Client: What sequences are we starting from?

Consultant: The target is a glutaredoxin domain-containing protein from Oscillibacter, possibly just one domain of it: MRTPREEIAGNGAVKLCLYASACARNDFYLQRVEEESRELGLRCTVEKITAEDAVAALGFESVCQPSYCPGCRANHAALEDKDGLYLPVLTGNGKPLFWNVPPSDDQLRAALEQYL

The starting design is a 67-residue minibinder: GLEKFSPGIRAILEELKAEVAKSKDPEKLKRRLPPYKAFIIEAAASEGLSPDVVDSALDYAERQVRQ

Structure prediction before any mutation:
Amino acid sequence: MRTPREEIAGNGAVKLCLYASACARNDFYLQRVEEESRELGLRCTVEKITAEDAVAALGFESVCQPSYCPGCRANHAALEDKDGLYLPVLTGNGKPLFWNVPPSDDQLRAALEQYL
Amino acid sequence: GLEKFSPGIRAILEELKAEVAKSKDPEKLKRRLPPYKAFIIEAAASEGLSPDVVDSALDYAERQVRQ
């Protein structure tokens, strides 16, 4: 089981972790995090985490909200969005930056700029 | 041109069109095309759309990026 201390990067680099299930939308989100980090010249590591116990350790549910993935809505047809803490979650050095809904490119860039 | 597509496919293509309109980086757009194709394929599978419709949507997406 991973602990919050495992989310902290060493050597001055920021550790970015994307907690997300496998799907096209989450794969795109990971790509966007990598793109923005690279464009900013950010010293970082980027890791995607799917392990349910790691997600639970953050205090989040190991599922996305039904409205998150319009293109695969049939997989969520029986569920309504609910208040709460859901995937995907992006953390920086163990601190949640965004959750439930991925940020816009501008929001993502602004958040990552804090680590420059 | 988008009226011929289902609401789910239209939403994905509108999202891509908005990104194309906003972007000033052609290489970034090219890297983002495969994700949008994956969104189309997933949506089409869930809606039971014919291969011809899927091919049309994929063609449309490609044209938006490679202009």

Client: Where do they meet?

Consultant: Mainly on a helical target surface that includes Ala24, Arg25, Phe28, Arg32, Glu35, Glu36 and Glu39, with Gly71 and Asp105 nearby. The binder's second helix supplies most of the contacts. All structures and binding effects here are computed estimates that experiments would have to confirm.

Client: What does Pro35Ile do to the binder?

Consultant: The modelled interaction gets much weaker. Pro35, in the second helix, rests against the target's Phe28, and with isoleucine no reliable bound arrangement emerges. Proline's compact ring may fit where a branched side chain cannot.

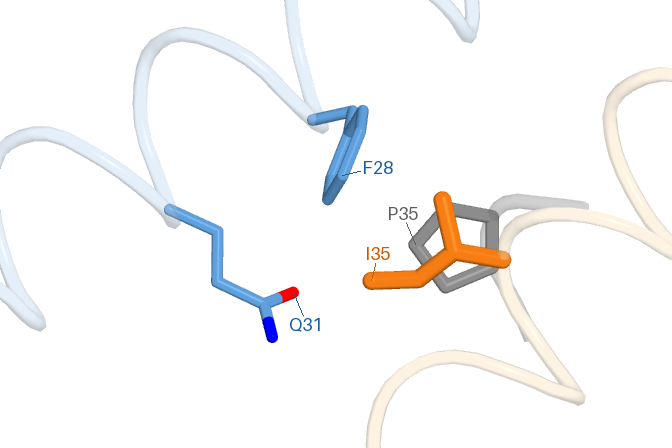
Pro35Ile beside the target's Phe28 and Gln31, with the old side chain gray, the new one orange and target residues blue. Each close-up shows one of several predicted models, with close polar atoms joined by dashes; the text follows the consensus of the predictions, so the two can differ.

Client: And Lys22Gln?

Consultant: That variant is a poorer predicted binder. Lys22, in the first helix, only grazes the target's Asp106, while glutamine makes no lasting contact. Losing a positive charge near that acid could explain it.

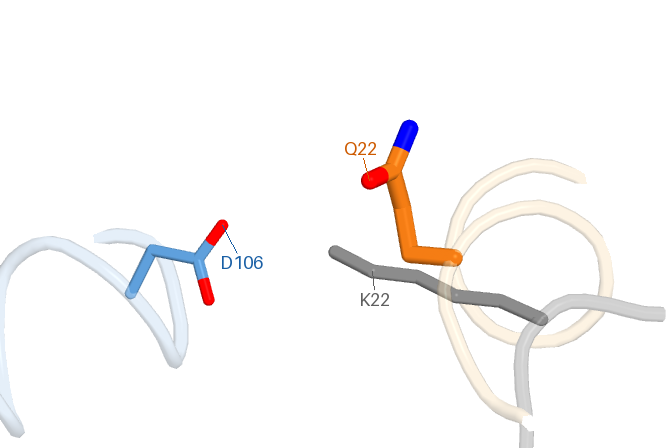
Lys22Gln with the target's Asp106.

Client: How does Phe5Leu + Phe39Tyr compare?

Consultant: It is inferior by the score. Loop position 5 has no stable target contact either way. The binder's Phe39, in the second helix, lies against the target's Ala24, Arg25 and Phe28. Tyrosine hydrogen-bonds to Arg25 but loses the other two. Despite contacts gained elsewhere, that may be a poor trade, though Leu5 could also be responsible.

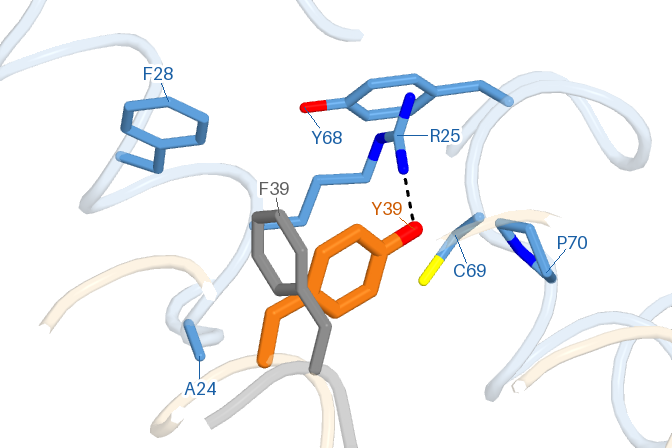
Phe39Tyr among target residues including Ala24, Arg25 and Phe28.

Client: What about Gly8Ala + Glu47Leu?

Consultant: The modelled interaction gets stronger, and this becomes the baseline. Neither position touches the target consistently before or after, so contacts don't explain the gain. Alanine may steady the first helix, since it favors helices more than glycine does, and leucine removes a charge from the second. Their contributions can't be separated.

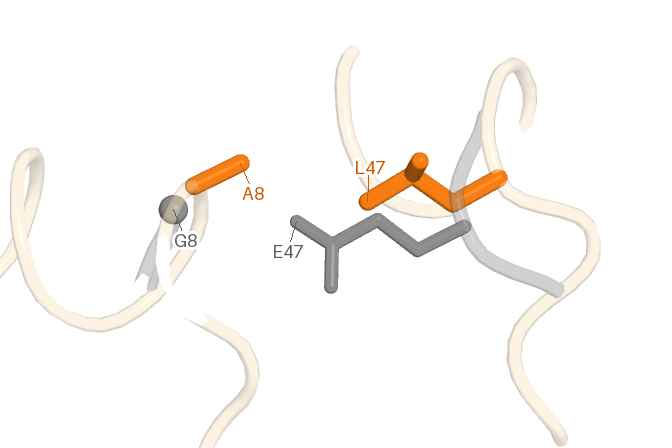
Gly8Ala + Glu47Leu, with no target residue near enough to draw.

Client: On that baseline, what happens with Glu15Tyr + Arg32Tyr?

Consultant: Predicted binding is far poorer, with no dependable placement on the target. In the baseline, Glu15 on the first helix forms a salt bridge with the target's Arg25. The binder's Arg32, on the second, bridges to the target's Glu35 and Asp105 and leans on its Phe28. Uncharged tyrosines can't replace those bridges, and either loss might matter.

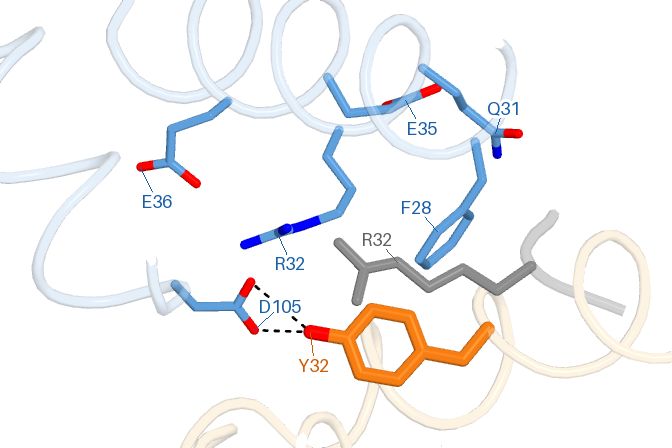
Arg32Tyr near the target's Phe28, Glu35 and Asp105.

Client: How does Glu42Arg fare?

Consultant: By the score it is greatly inferior. Glu42, in the second helix, sits against the target's Ala24 and hydrogen-bonds to its backbone. The arginine variant has no convincing bound position. Glutamate can accept a hydrogen bond from a backbone NH, whereas arginine's side chain is a donor and bulkier, so it probably suits this spot badly.

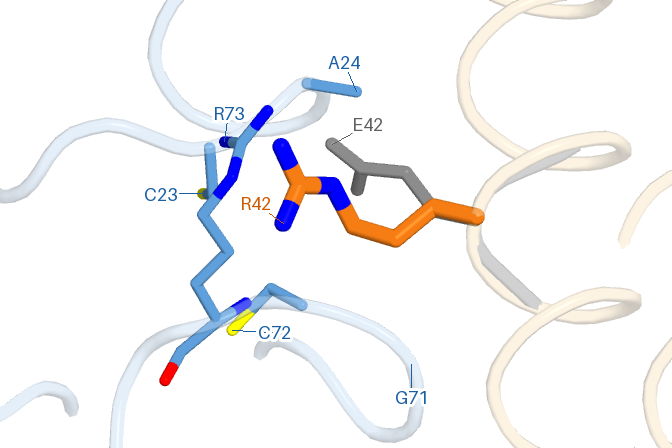
Glu42Arg laid onto the baseline's pose, near the target's Cys23, Ala24 and Gly71.

Client: What is the effect of Ile12Leu?

Consultant: It makes a much poorer predicted binder. Both side chains just brush the target's Arg25 from the first helix, so the contacts offer no explanation. The altered branching might disturb the binder's own packing.

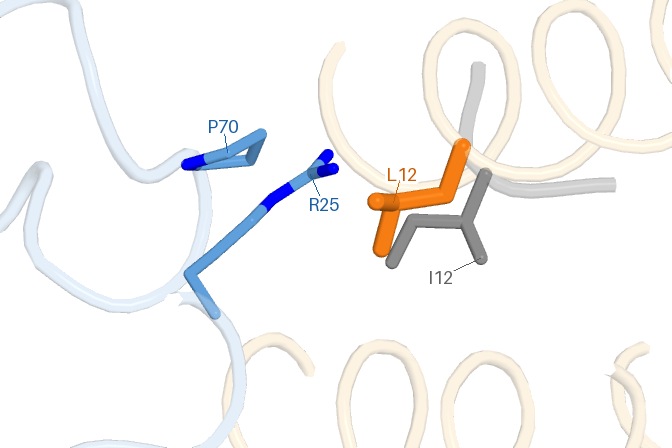
Ile12Leu with the target's Arg25 and Pro70.

Client: And Lys28His + Phe39Trp?

Consultant: The modelled interaction weakens sharply, and the binder's placement becomes uncertain. Its Lys28, in the second helix, normally forms salt bridges with the target's Glu36 and Glu39. Histidine is shorter and mostly neutral, while tryptophan may crowd the patch formed by the target's Ala24, Arg25 and Phe28. Either could account for the drop.

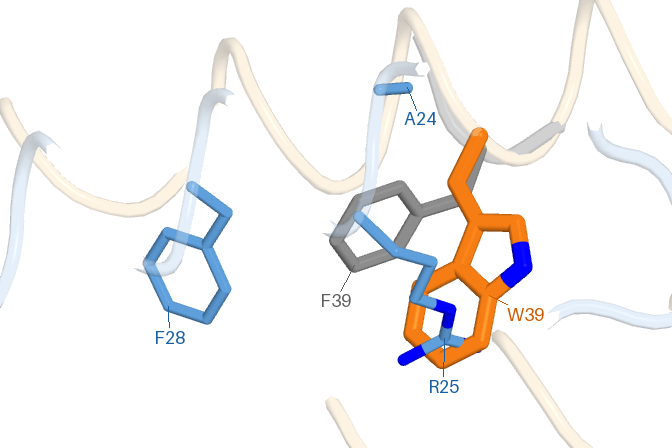
Phe39Trp laid onto the baseline's pose, against the target's Ala24, Arg25 and Phe28.

Client: What does Arg32Lys give?

Consultant: A far poorer predicted binder. Lysine keeps the salt bridge to the target's Asp105 but loses its Glu35 and Phe28. The binder shifts, bringing its Ala11 against the target's Pro70, while its Arg31 loses a backbone hydrogen bond with the target's Gln31. Charge alone seems insufficient: arginine's broad, flat tip may be what serves both acids at once.

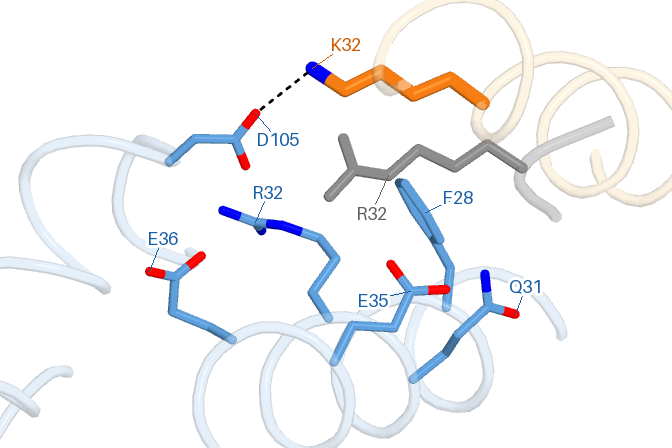
Arg32Lys with the target's Phe28, Glu35 and Asp105.

Client: And Arg32Gly?

Consultant: It too is far inferior by the score, and no trustworthy complex is predicted. Glycine has no side chain to reach the target's acids or Phe28, and it may also loosen the helix.

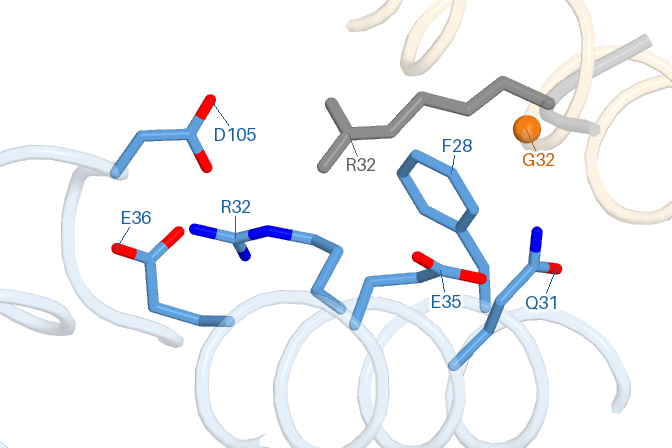
Arg32Gly near the target's Phe28, Glu35 and Asp105.

Client: How about Glu15Gln?

Consultant: The modelled interaction gets weaker. The salt bridge with the target's Arg25 dwindles to a glancing contact. Glutamine is about the same size as glutamate, so the negative charge is probably what helps.

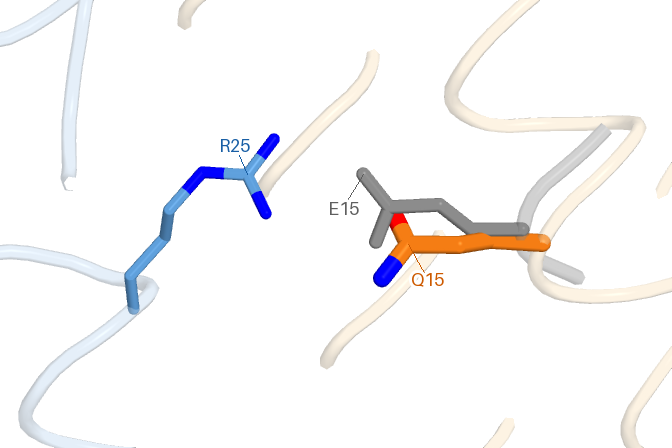
Glu15Gln facing the target's Arg25.

Client: Where does Glu19Leu + Glu42Pro land?

Consultant: Far below the baseline by the score, with no clear docking position. Leucine removes a possible repulsion between Glu19, in the first helix, and the target's Asp105. Proline, however, can't make Glu42's hydrogen bond to the target's Ala24 and may bend the second helix. It is the likelier cause, though the pairing leaves that open.

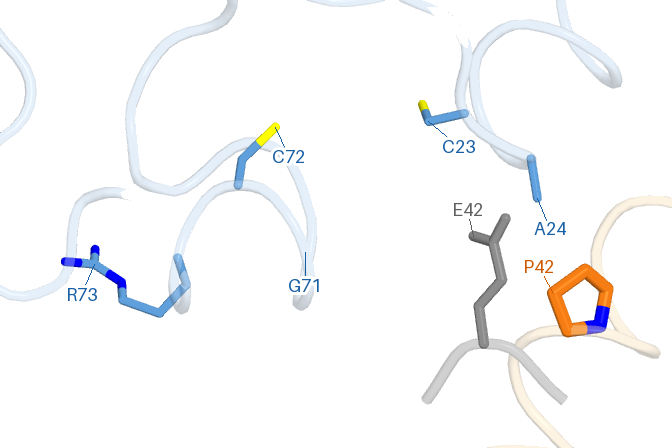
Glu42Pro near the target's Cys23, Ala24 and Gly71.

Client: What comes of Ala21Pro + Phe39Tyr?

Consultant: The result is a much poorer predicted binder. Tyr39 again hydrogen-bonds to the target's Arg25 and gives up its Ala24 and Phe28, this time also touching its Cys69. Position 21 makes no regular target contact with either residue, but proline could disrupt the first helix. Tyrosine's own share remains uncertain.

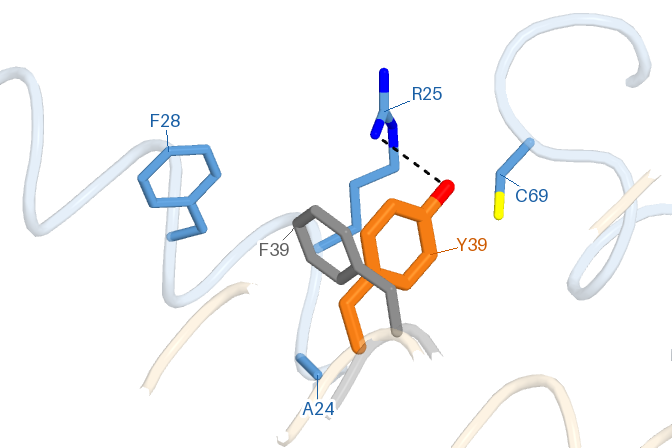
Phe39Tyr with the target's Ala24, Arg25, Phe28 and Cys69.

Client: And Lys28Val + Arg31Tyr?

Consultant: The modelled interaction is much weaker, leaving the bound arrangement unresolved. In the baseline, the binder's Lys28 pairs with the target's Glu36 and Glu39. Its Arg31, a helical turn away, pairs with the target's Glu35 and makes a backbone hydrogen bond with its Gln31. Removing both positive charges from this acidic stretch plausibly explains the loss.

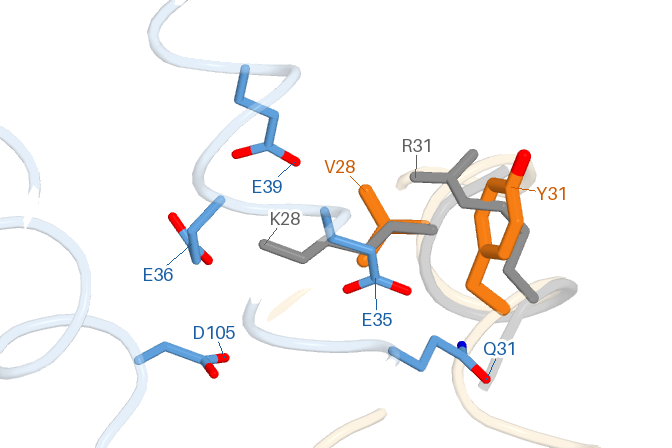
Lys28Val + Arg31Tyr laid onto the baseline's pose, near the target's Gln31, Glu35, Glu36 and Glu39.

Client: What about Phe39Ile?

Consultant: It is superior by the score and becomes the baseline. Isoleucine keeps the contacts with the target's Ala24, Arg25 and Phe28. In addition, the binder's Ile12 now meets the target's Pro70, and its Glu42 meets the target's Cys23. A smaller hydrophobic side chain may let both helices settle closer.

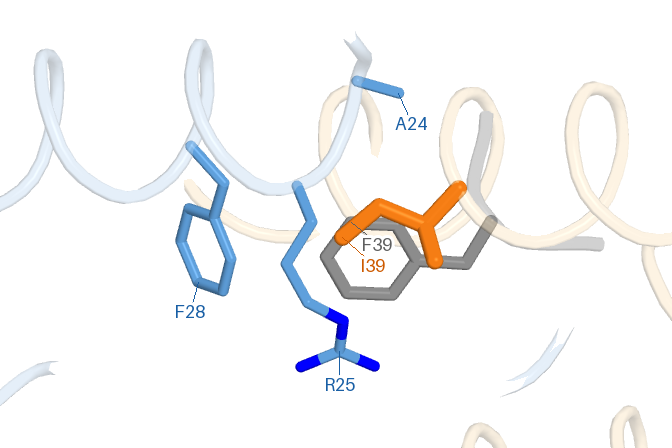
Phe39Ile against the target's Ala24, Arg25 and Phe28.

Client: From there, what does Ala8Gln + Arg32Ala do?

Consultant: Predicted binding falls steeply, and no credible complex emerges. In this baseline, Ala8 nestles against the target's Pro70, where the longer, polar glutamine may not fit. Alanine at 32 can't form the salt bridges to the target's Glu35 and Asp105. The earlier single mutations at 32 suggest that loss could suffice, so glutamine's effect is unknown.

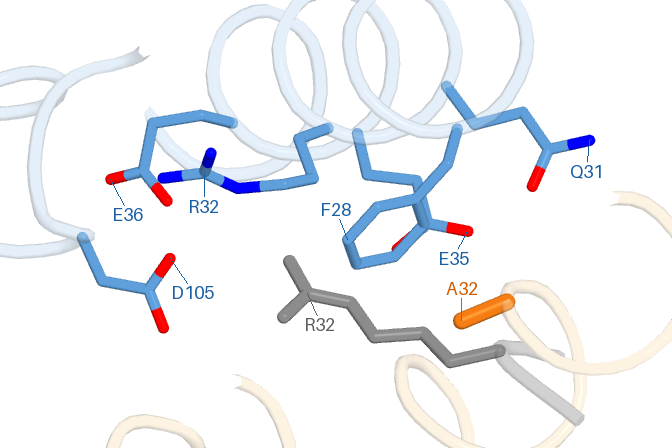
Arg32Ala near the target's Phe28, Glu35 and Asp105.

Client: Which design is best overall?

Consultant: The one carrying Gly8Ala + Phe39Ile + Glu47Leu. It is a far better predicted binder than the start, with a confidently modelled interface in which its Leu47 touches the target's Ala74 and its Ser46 hydrogen-bonds to the target's Asn75.

Its sequence is: GLEKFSPAIRAILEELKAEVAKSKDPEKLKRRLPPYKAIIIEAAASLGLSPDVVDSALDYAERQVRQ

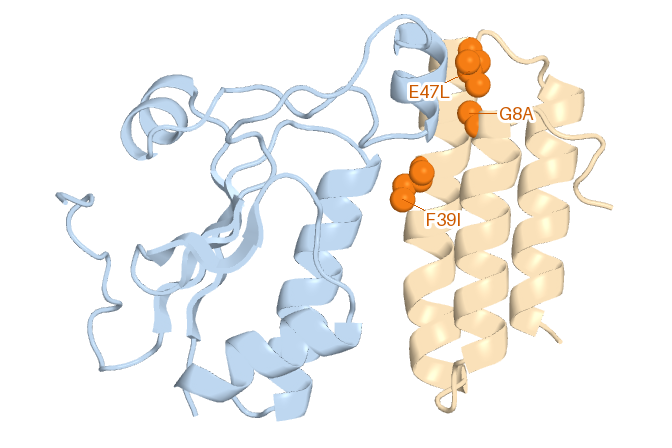
The final complex, with the target pale blue, the binder pale orange and side chains that differ from the start as orange spheres.

Client: So what does this target want from a binder?

Consultant: The predictions favor a snug hydrophobic center flanked by matched charges. Around the target's Phe28, that means the binder's Pro35 and Ile39, alongside Tyr36, which is never varied. Arginine at binder position 32 appears central, bridging the target's Glu35 and Asp105. Glu15 suits the target's Arg25, and Glu42 suits the backbone of its Ala24.

The predictions also favor keeping Ile12 and Lys22. Evidence from paired mutations alone supports Lys28 facing the target's acids, Arg31 beside it, and nonpolar Ala8 and Leu47 at the edges.

They argue against replacing the binder's Arg32, even with lysine, neutralizing its Glu15 or reversing the charge at 42. More tentatively, they discourage larger aromatics at 39 and new prolines within the helices.